# Variants of a nanobody against the PBP domain-containing protein from Chromatiaceae

Target, the PBP domain-containing protein from Chromatiaceae: MIVTPLLLPKRFFPTMARASWASRRPFRRILLCLAMTGGLAHGQEVIVNSDVHLDAIDRNFARLLITMRMPQWPDKRPVTVFVLPDNNPVHESFAKRVLEVYPYQLRRTWDRQVFSGTGQAPRQVANEQEMIERVSQTAGAVGYVSSPPDTDLVKVLEVEK

Starting nanobody, numbered sequentially along the chain as shown: DVQLVESGGGLVQPGGSLRLSCAASGRTSSIYIMGWFRQAPGKEREFVVAILSGGYILDAVSLEGRFTISRDNAKNTVYLQINSLRPEDTAVYYCASLVRYRSSSDGGYDYYSYWGQGTLVTVSS

The predicted pose of the binder on its target:
Amino acid sequence: MIVTPLLLPKRFFPTMARASWASRRPFRRILLCLAMTGGLAHGQEVIVNSDVHLDAIDRNFARLLITMRMPQWPDKRPVTVFVLPDNNPVHESFAKRVLEVYPYQLRRTWDRQVFSGTGQAPRQVANEQEMIERVSQTAGAVGYVSSPPDTDLVKVLEVEK
Amino acid sequence: DVQLVESGGGLVQPGGSLRLSCAASGRTSSIYIMGWFRQAPGKEREFVVAILSGGYILDAVSLEGRFTISRDNAKNTVYLQINSLRPEDTAVYYCASLVRYRSSSDGGYDYYSYWGQGTLVTVSS
Repeated sequence: MIVTPLLLPKRFFPTMARASWASRRPFRRILLCLAMTGGLAHGQEVIVNSDVHLDAIDRNFARLLITMRMPQWPDKRPVTVFVLPDNNPVHESFAKRVLEVYPYQLRRTWDRQVFSGTGQAPRQVANEQEMIERVSQTAGAVGYVSSPPDTDLVKVLEVEK
Repeated sequence: DVQLVESGGGLVQPGGSLRLSCAASGRTSSIYIMGWFRQAPGKEREFVVAILSGGYILDAVSLEGRFTISRDNAKNTVYLQINSLRPEDTAVYYCASLVRYRSSSDGGYDYYSYWGQGTLVTVSS
């Protein structure tokens, strides 16, 4: 069965981003440490352009971003989404572990939106190096990587469960 | 670059069935999605069903599975089977295709839509 997408970003702006502000200090450090230890094997990180003024989001907000249902950040700045190829192992792990969806579900959602005229597909990058480069160079950009980046060219956006 | 010709519309009774055809010509090897939309009088055009080049089918949940798409690759033709027809199914039915090319500039795809002229289906008691 095809999931009928609802165009949520136009009607509702989730306030969940503001709630994450209040609790960011201890949980952010704990999450970053877990992502860096390697022993947890779930180090995928959402990264954003440095102009994005959020520190954390919940999983539903992350799904809205990646499925192209959130066209604007809270400050009304446009969202630009970068993804790795569908068959890329980092993409598969990010989809399954961070978003809790399968890659084919993301692909089908994007294809339906493009064909029906109700949305757009994200932009594709070839690898994580290009992901970091494009996110750092594009205002309002969001993407992901397999481990915390070695650089401050991009900002990590924590995904709360 | 892609031309679509629909056929098979007409007048049918409620509860009946109808099969629409859409023949594609031109650069058909570049077609990524083919499918059907409809527009009832006074309403916005709505998505009905589509098939991807790999065979995966996209359909509208609200149509309760009464609309089935099939494809004949040898003829570059897709079919829309409409069963258990209701007066609410009265509409102009449009075939559409989405052609996809890889963009060289931004890592994404360039999409182009092509549309048929439509075929009228009238369901009346």

Every structure and every outcome below was computed: a structure prediction model's view of the interface decided what counted as better or worse, and no assay was run.

## 1. Tyr32 to Phe, Ile33 to Val, Leu52 to Ile, Asp106 to Asn

The first variant carried four substitutions in the nanobody. In CDR1, Tyr32 hydrogen-bonded to and packed against target Asp111, while Ile33 packed on target Phe115. Leu52 in CDR2 made only slight contact with Asp111. Asp106 in CDR3 reached target Arg134 through a backbone hydrogen bond.

Swapping in all four was predicted to leave the nanobody a weaker binder of the target, by a plain margin, so the starting design remained the template. The model gave no dependable placement for the variant, so its new contacts can't be read. Phenylalanine lacks the hydroxyl of Tyr32 and can't replace its hydrogen bond to Asp111. That may have contributed, but the four changes can't be separated.

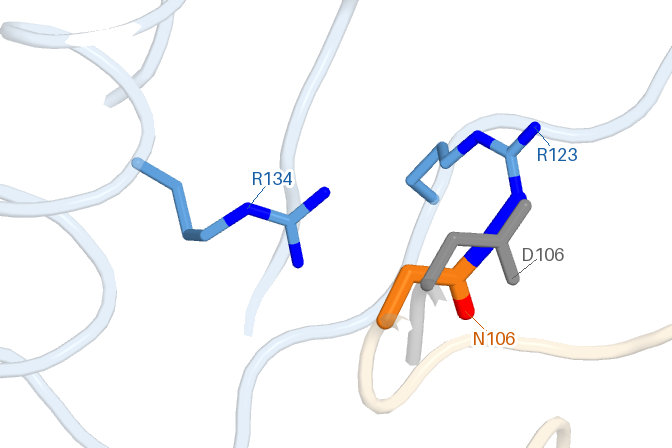
Asp106 to Asn near target residues Arg123 and Arg134, with the old side chain in gray, the new one in orange and the target in blue. Throughout, dashed lines are the polar contacts of just the one model drawn; some don't hold up in repeat predictions, and the text doesn't count them.

## 2. Tyr32 to Arg, Gly35 to Trp, Leu98 to Tyr, Gly107 to Asn

This variant changed Tyr32, the partner of Asp111, together with three other positions. Gly35, in CDR1, lay at the edge of target Phe115. Leu98, in CDR3, packed on target Val114 and Phe115. Gly107, also in CDR3, just grazed target Gln124 and Arg134.

For this combination, the predicted binding affinity declined plainly, and the template was unchanged. Again the model offered no reliable pose. Replacing glycine with tryptophan adds a great deal of bulk beside Phe115, so crowding is a plausible cause, though any of the other three substitutions could share the blame.

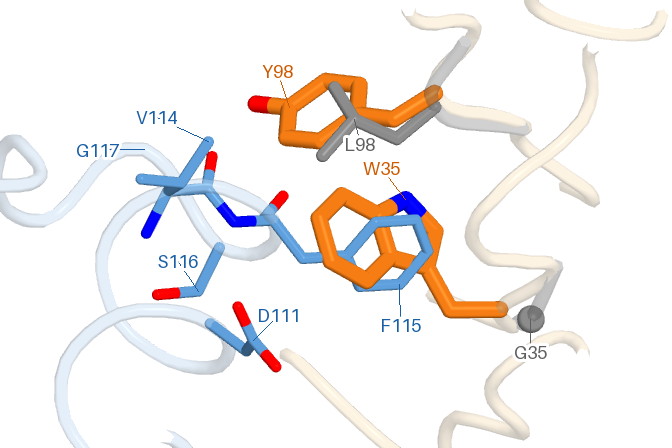
Leu98 to Tyr and Gly35 to Trp, laid onto the earlier design's pose, near target residues Asp111, Val114, Phe115 and Ser116.

## 3. Asp59 to Pro

Here a single CDR2 residue changed. Asp59 held target Arg112 through a hydrogen bond from its backbone, not its side chain.

Predicted affinity class for Asp59 to Pro: compromised, again plainly, and the substitution was dropped. With no trustworthy pose, the fate of the Arg112 contact is unknown. Proline's ring restricts the backbone, which may have disturbed a position whose recorded contact depends on it.

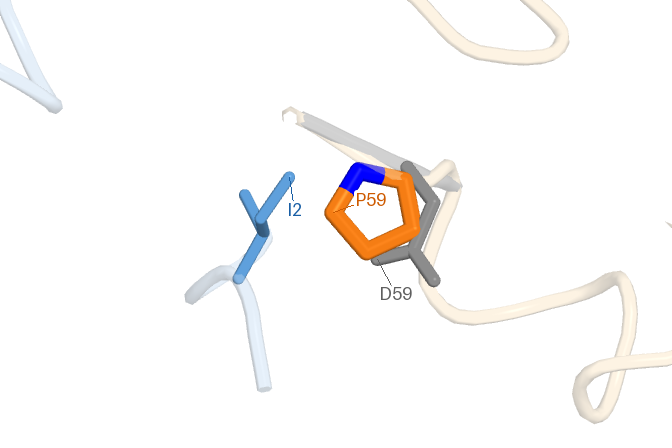
Asp59 to Pro, laid onto the earlier design's pose, with target residue Ile2 drawn.

## 4. Leu52 to Asn

Leu52, in CDR2, sat at the margin of target Asp111, an apolar side chain making little of an acidic neighbor.

Swapping in asparagine was predicted to leave the nanobody a much stronger binder of the target, and Asn52 was carried forward into a new template. Asn52 hydrogen-bonded to Asp111. Nearby, Tyr56 now also packed on target Tyr104 and Arg107, and the backbone of Ile57 hydrogen-bonded to Arg108. The backbone bond from Asp106 to Arg134 was lost. The likely reason for the gain is polarity: asparagine can hydrogen-bond to the acid, and leucine's side chain can't.

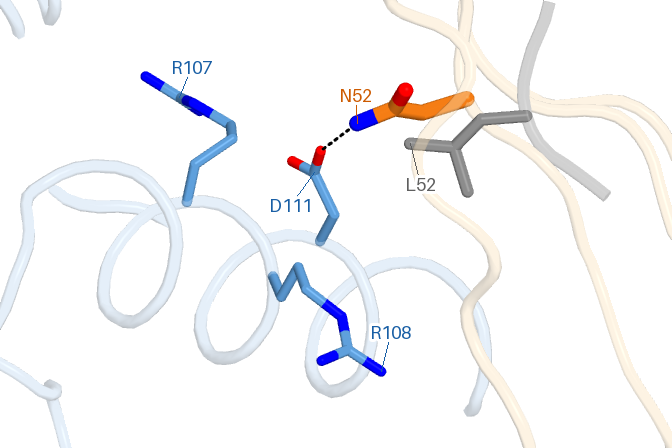
Leu52 to Asn near target residues Arg107, Arg108 and Asp111.

## 5. Ala96 to Tyr

Ala96, in CDR3, packed its small side chain against target Phe115.

For the Ala96 to Tyr variant, the predicted binding affinity declined sharply, and alanine stayed. The model found no dependable arrangement for the tyrosine. Its much larger side chain probably didn't fit where alanine had sat close to Phe115.

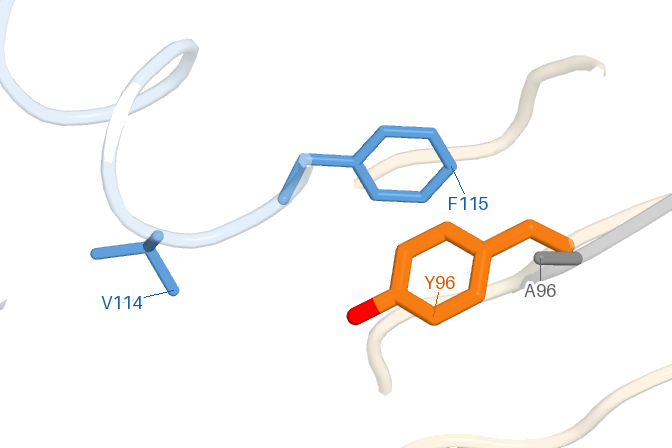
Ala96 to Tyr, laid onto the earlier design's pose, near target residues Val114 and Phe115.

## 6. Gly35 to Val

Gly35 returned, this time alone. It still made only marginal contact with Phe115.

Predicted affinity class for Gly35 to Val: compromised, and by a large margin, so glycine was kept. No reliable pose emerged. Valine is modest in size, yet still far bulkier than glycine, which suggests there is little spare room at this position.

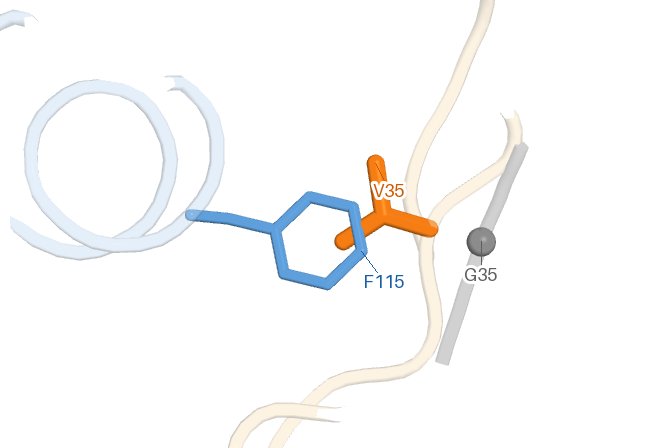
Gly35 to Val, laid onto the earlier design's pose, near target residue Phe115.

## 7. Ser30 to Asn, Asp106 to Thr, Gly108 to Asp, Asp110 to Ile

Three of these four substitutions fell in CDR3. In the template, Asp106 formed a salt bridge with target Arg123. Gly108 and Asp110 had no steady contact with the target, nor did Ser30 in CDR1.

Swapping in the set was predicted to leave the nanobody a stronger binder of the target, by a plain margin, and all four were carried forward. Asp108 formed salt bridges with both Arg123 and Arg134 and also packed on Arg123. Thr106 kept only a light touch on Arg134, while Asn30 and Ile110 stayed clear of the target. An acid placed between two arginines is a sensible source of the gain, but the four were never tested apart.

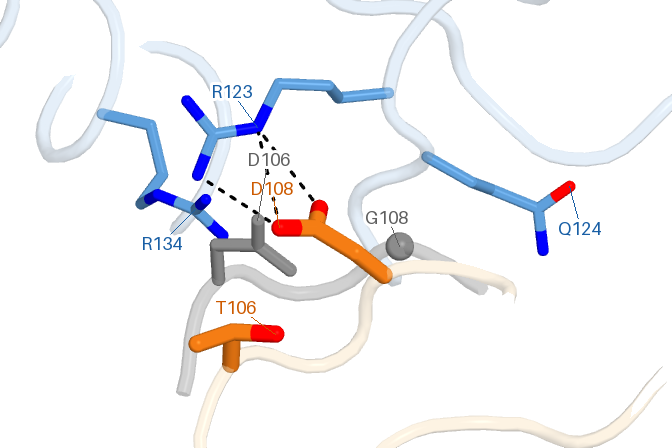
Gly108 to Asp and Asp106 to Thr near target residues Arg123, Gln124 and Arg134.

## 8. Tyr32 to Arg, Gly35 to Tyr, Asp59 to Tyr, Tyr111 to Leu

This variant touched three positions already described: Tyr32 on Asp111, Gly35 beside Phe115, and Asp59 with its backbone bond to Arg112. The fourth, Tyr111 in CDR3, packed on target Val114.

For this combination, the predicted binding affinity declined sharply, and the template stood. The model couldn't place the variant with confidence. Tyrosine at position 35 again adds bulk where valine alone had been costly, so crowding there is a fair suspicion, not a proven cause.

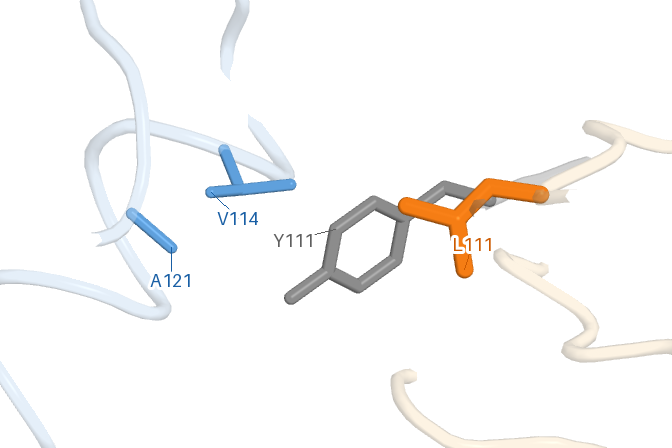
Tyr111 to Leu, laid onto the earlier design's pose, near target residues Val114 and Ala121.

## 9. Tyr56 to Asp

In the template, Tyr56 of CDR2 packed on target Tyr104, Arg107 and Arg108.

Predicted affinity class for Tyr56 to Asp: essentially unaltered, so the template kept its tyrosine. Asp56 packed only on Arg108. The negative charge, set among arginines, may have made up for the lost aromatic packing.

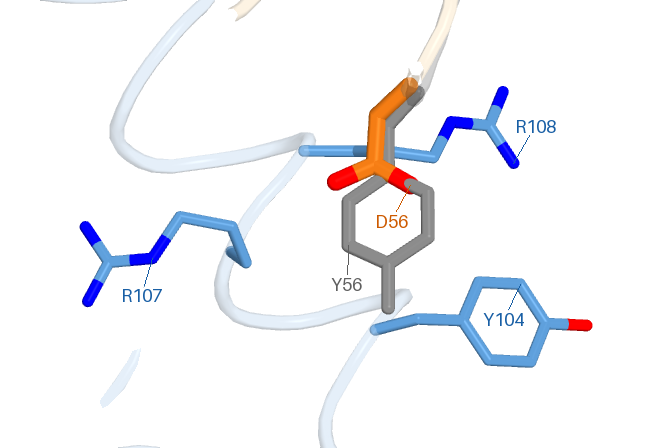
Tyr56 to Asp near target residues Tyr104, Arg107 and Arg108.

## 10. Met34 to Ile

Met34, in CDR1, just reached target Phe115.

Swapping in isoleucine was predicted to leave the nanobody about as good a binder of the target as before, and it was not adopted. Ile34 made the same slight contact, although Asp108 no longer packed on Arg123. One apolar side chain had replaced another at the edge of the interface, which fits the small effect.

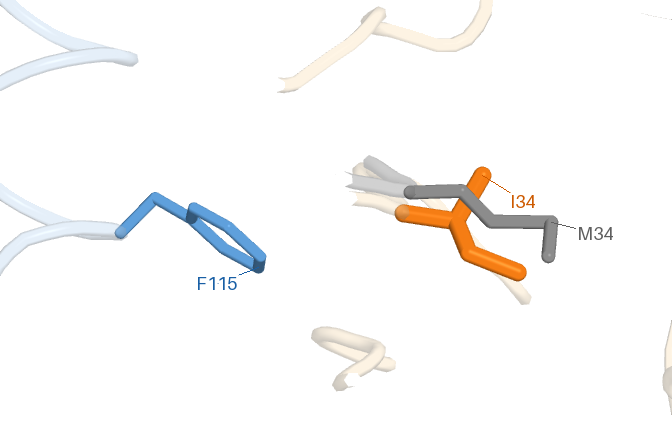
Met34 to Ile near target residue Phe115.

## 11. Leu58 to Gln

Leu58, in CDR2, packed on target Arg108, Asp111 and Arg112.

For the Leu58 to Gln variant, the predicted binding affinity declined sharply, and leucine remained. The glutamine side chain did hydrogen-bond to the backbone of Arg108 and Arg112 and packed on both. Around it, however, Phe47 lost its packing on Ser116, Tyr56 its packing on Arg107, and Ile57 its backbone bond to Arg108. The new polar contacts apparently didn't repay the loss of an apolar side chain here.

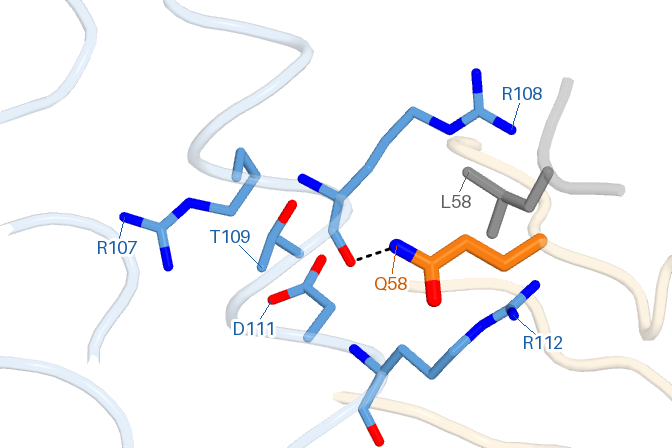
Leu58 to Gln near target residues Arg107, Arg108, Asp111 and Arg112.

## 12. Tyr32 to Phe, Asn52 to Ser, Tyr56 to Met, Thr106 to Ile

Tyr32 and Asn52 both hydrogen-bonded to Asp111 in the template. Tyr56 packed on Tyr104, Arg107 and Arg108, and Thr106 lightly touched Arg134.

Predicted affinity class for the four together: compromised, by a large margin, and none was kept. No dependable pose was available. Phenylalanine can't make the hydrogen bond of Tyr32, so a weaker hold on Asp111 is one possible explanation, though the variant doesn't isolate it.

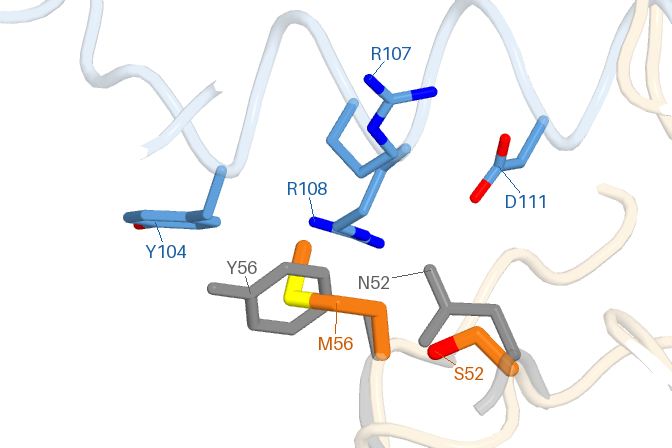
Tyr56 to Met and Asn52 to Ser, laid onto the earlier design's pose, near target residues Tyr104, Arg107, Arg108 and Asp111.

## 13. Leu98 to Gly

Leu98 packed on Val114 and Phe115, an apolar side chain against an apolar patch of the target.

Swapping in glycine was predicted to leave the nanobody a far weaker binder of the target, and leucine was retained. Gly98 had no steady contact with the target, and the whole nanobody settled in a different pose. Removing the side chain probably cost the apolar packing that helped hold the original arrangement.

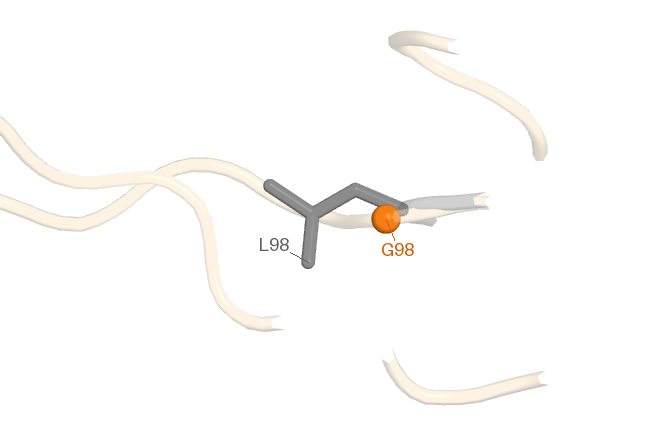
Leu98 to Gly, with the old binder laid onto the new pose and no target residue close enough to be drawn.

## 14. Gly54 to Tyr

Gly54, in CDR2, had no steady contact with the target.

For the Gly54 to Tyr variant, the predicted binding affinity improved plainly, and Tyr54 joined the template. It packed on target Arg107. An aromatic ring can stack favorably with an arginine side chain, and glycine had offered nothing there.

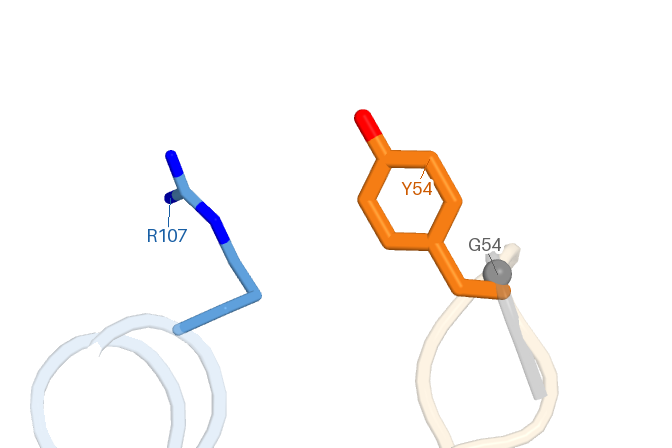
Gly54 to Tyr near target residue Arg107.

## 15. Tyr111 to Met

Tyr111, in CDR3, packed on Val114.

Predicted affinity class for Tyr111 to Met: essentially unaltered, and the template kept tyrosine. Met111 only skimmed Val114. The thinner contact carried no visible penalty, suggesting that this position adds little on its own.

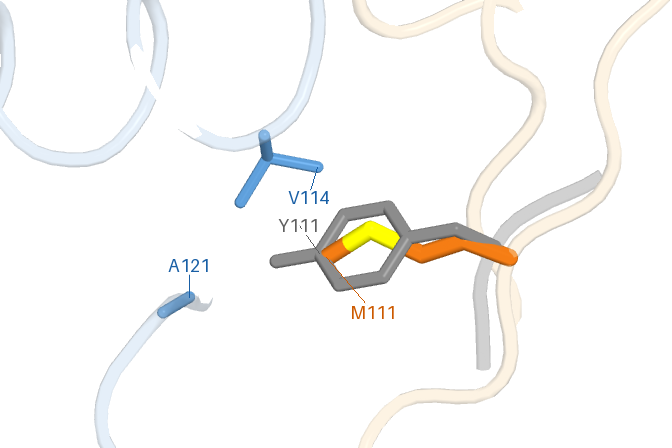
Tyr111 to Met near target residues Val114 and Ala121.

## 16. Arg102 to Met

Arg102, in CDR3, brushed target Gln124.

Swapping in methionine was predicted to leave the nanobody about as good a binder of the target as before, and arginine stayed. Met102 lost even that slight contact, which was probably too small to matter.

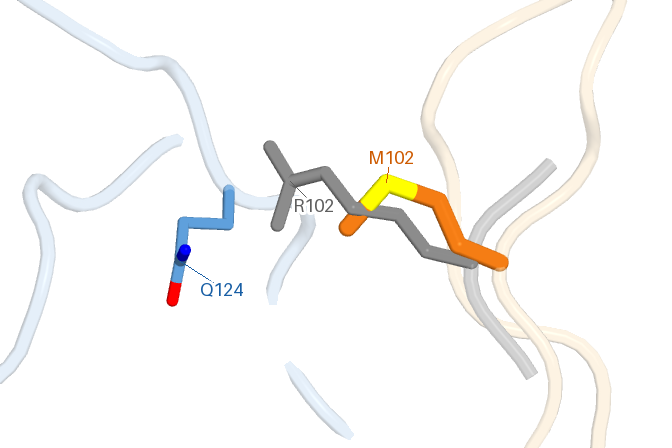
Arg102 to Met near target residue Gln124.

## 17. Tyr54 to Arg, Thr106 to Gly, Asp108 to Gly, Tyr111 to Phe

In the template, Tyr54 packed on Arg107, the backbone of Thr106 hydrogen-bonded to Arg134, Asp108 held its salt bridges with Arg123 and Arg134, and Tyr111 packed on Val114.

For this combination, the predicted binding affinity declined plainly, and the template was left intact. Arg54 gained a salt bridge with target Asp86, and Phe111 still packed on Val114. Gly106 made only faint contacts, Gly108 made none, and Tyr109 no longer packed on Gln124. Losing the acid that paired with two arginines is a likely factor, but not an isolated one.

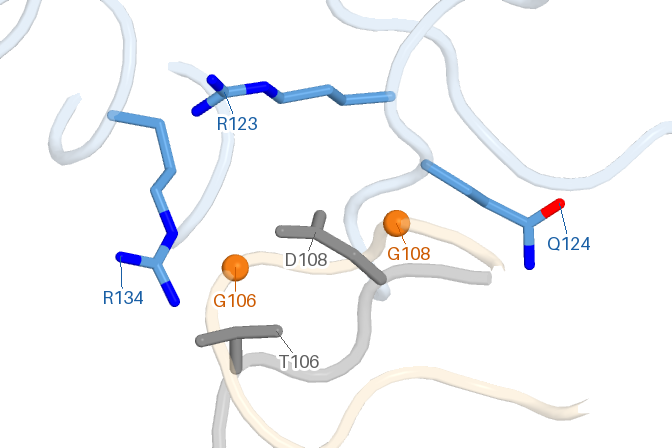
Thr106 to Gly and Asp108 to Gly near target residues Arg123, Gln124 and Arg134.

## The final design

The overall best was the variant that introduced Tyr54. It combined Asn30, Asn52, Tyr54, Thr106, Asp108 and Ile110, and was predicted to bind far better than the starting nanobody.

Final nanobody: DVQLVESGGGLVQPGGSLRLSCAASGRTSNIYIMGWFRQAPGKEREFVVAINSYGYILDAVSLEGRFTISRDNAKNTVYLQINSLRPEDTAVYYCASLVRYRSSSTGDYIYYSYWGQGTLVTVSS

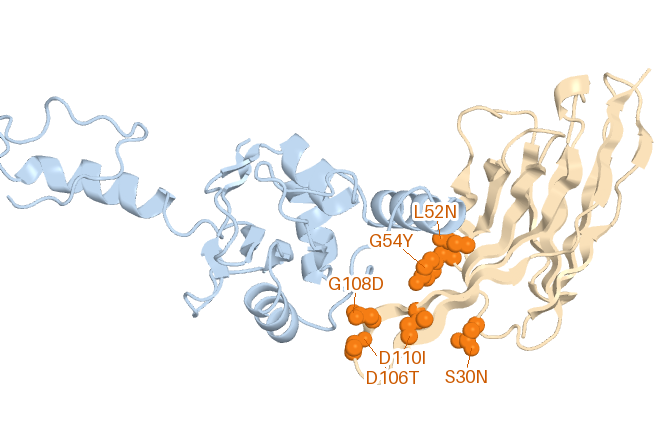
The whole final complex, with the target in pale blue, the binder in pale orange and the side chains that differ from the start as orange spheres.

## What this target wants from a binder

The predictions favor a binder that matches two kinds of surface. Around target Val114 and Phe115, they favor an apolar side chain at position 98, where leucine served and glycine failed, and small residues at 35 and 96. Every bulkier residue tried at 35 went with a weaker prediction, though only valine was tested alone.

Around Asp111, a polar side chain that can hydrogen-bond is favored at position 52, where asparagine gave the clearest gain. Tyr32 plays a similar part, but its replacements always came with other changes, so its importance is only suggested. Leucine is favored at 58 over glutamine, and proline is best avoided at 59.

The target's arginines favor aromatic or acidic partners: tyrosine at 54 against Arg107, either tyrosine or aspartate at 56, and probably aspartate at 108 facing Arg123 and Arg134. Positions 34, 102 and 111 tolerated the single substitutions tried, so they look like poor places to seek large gains.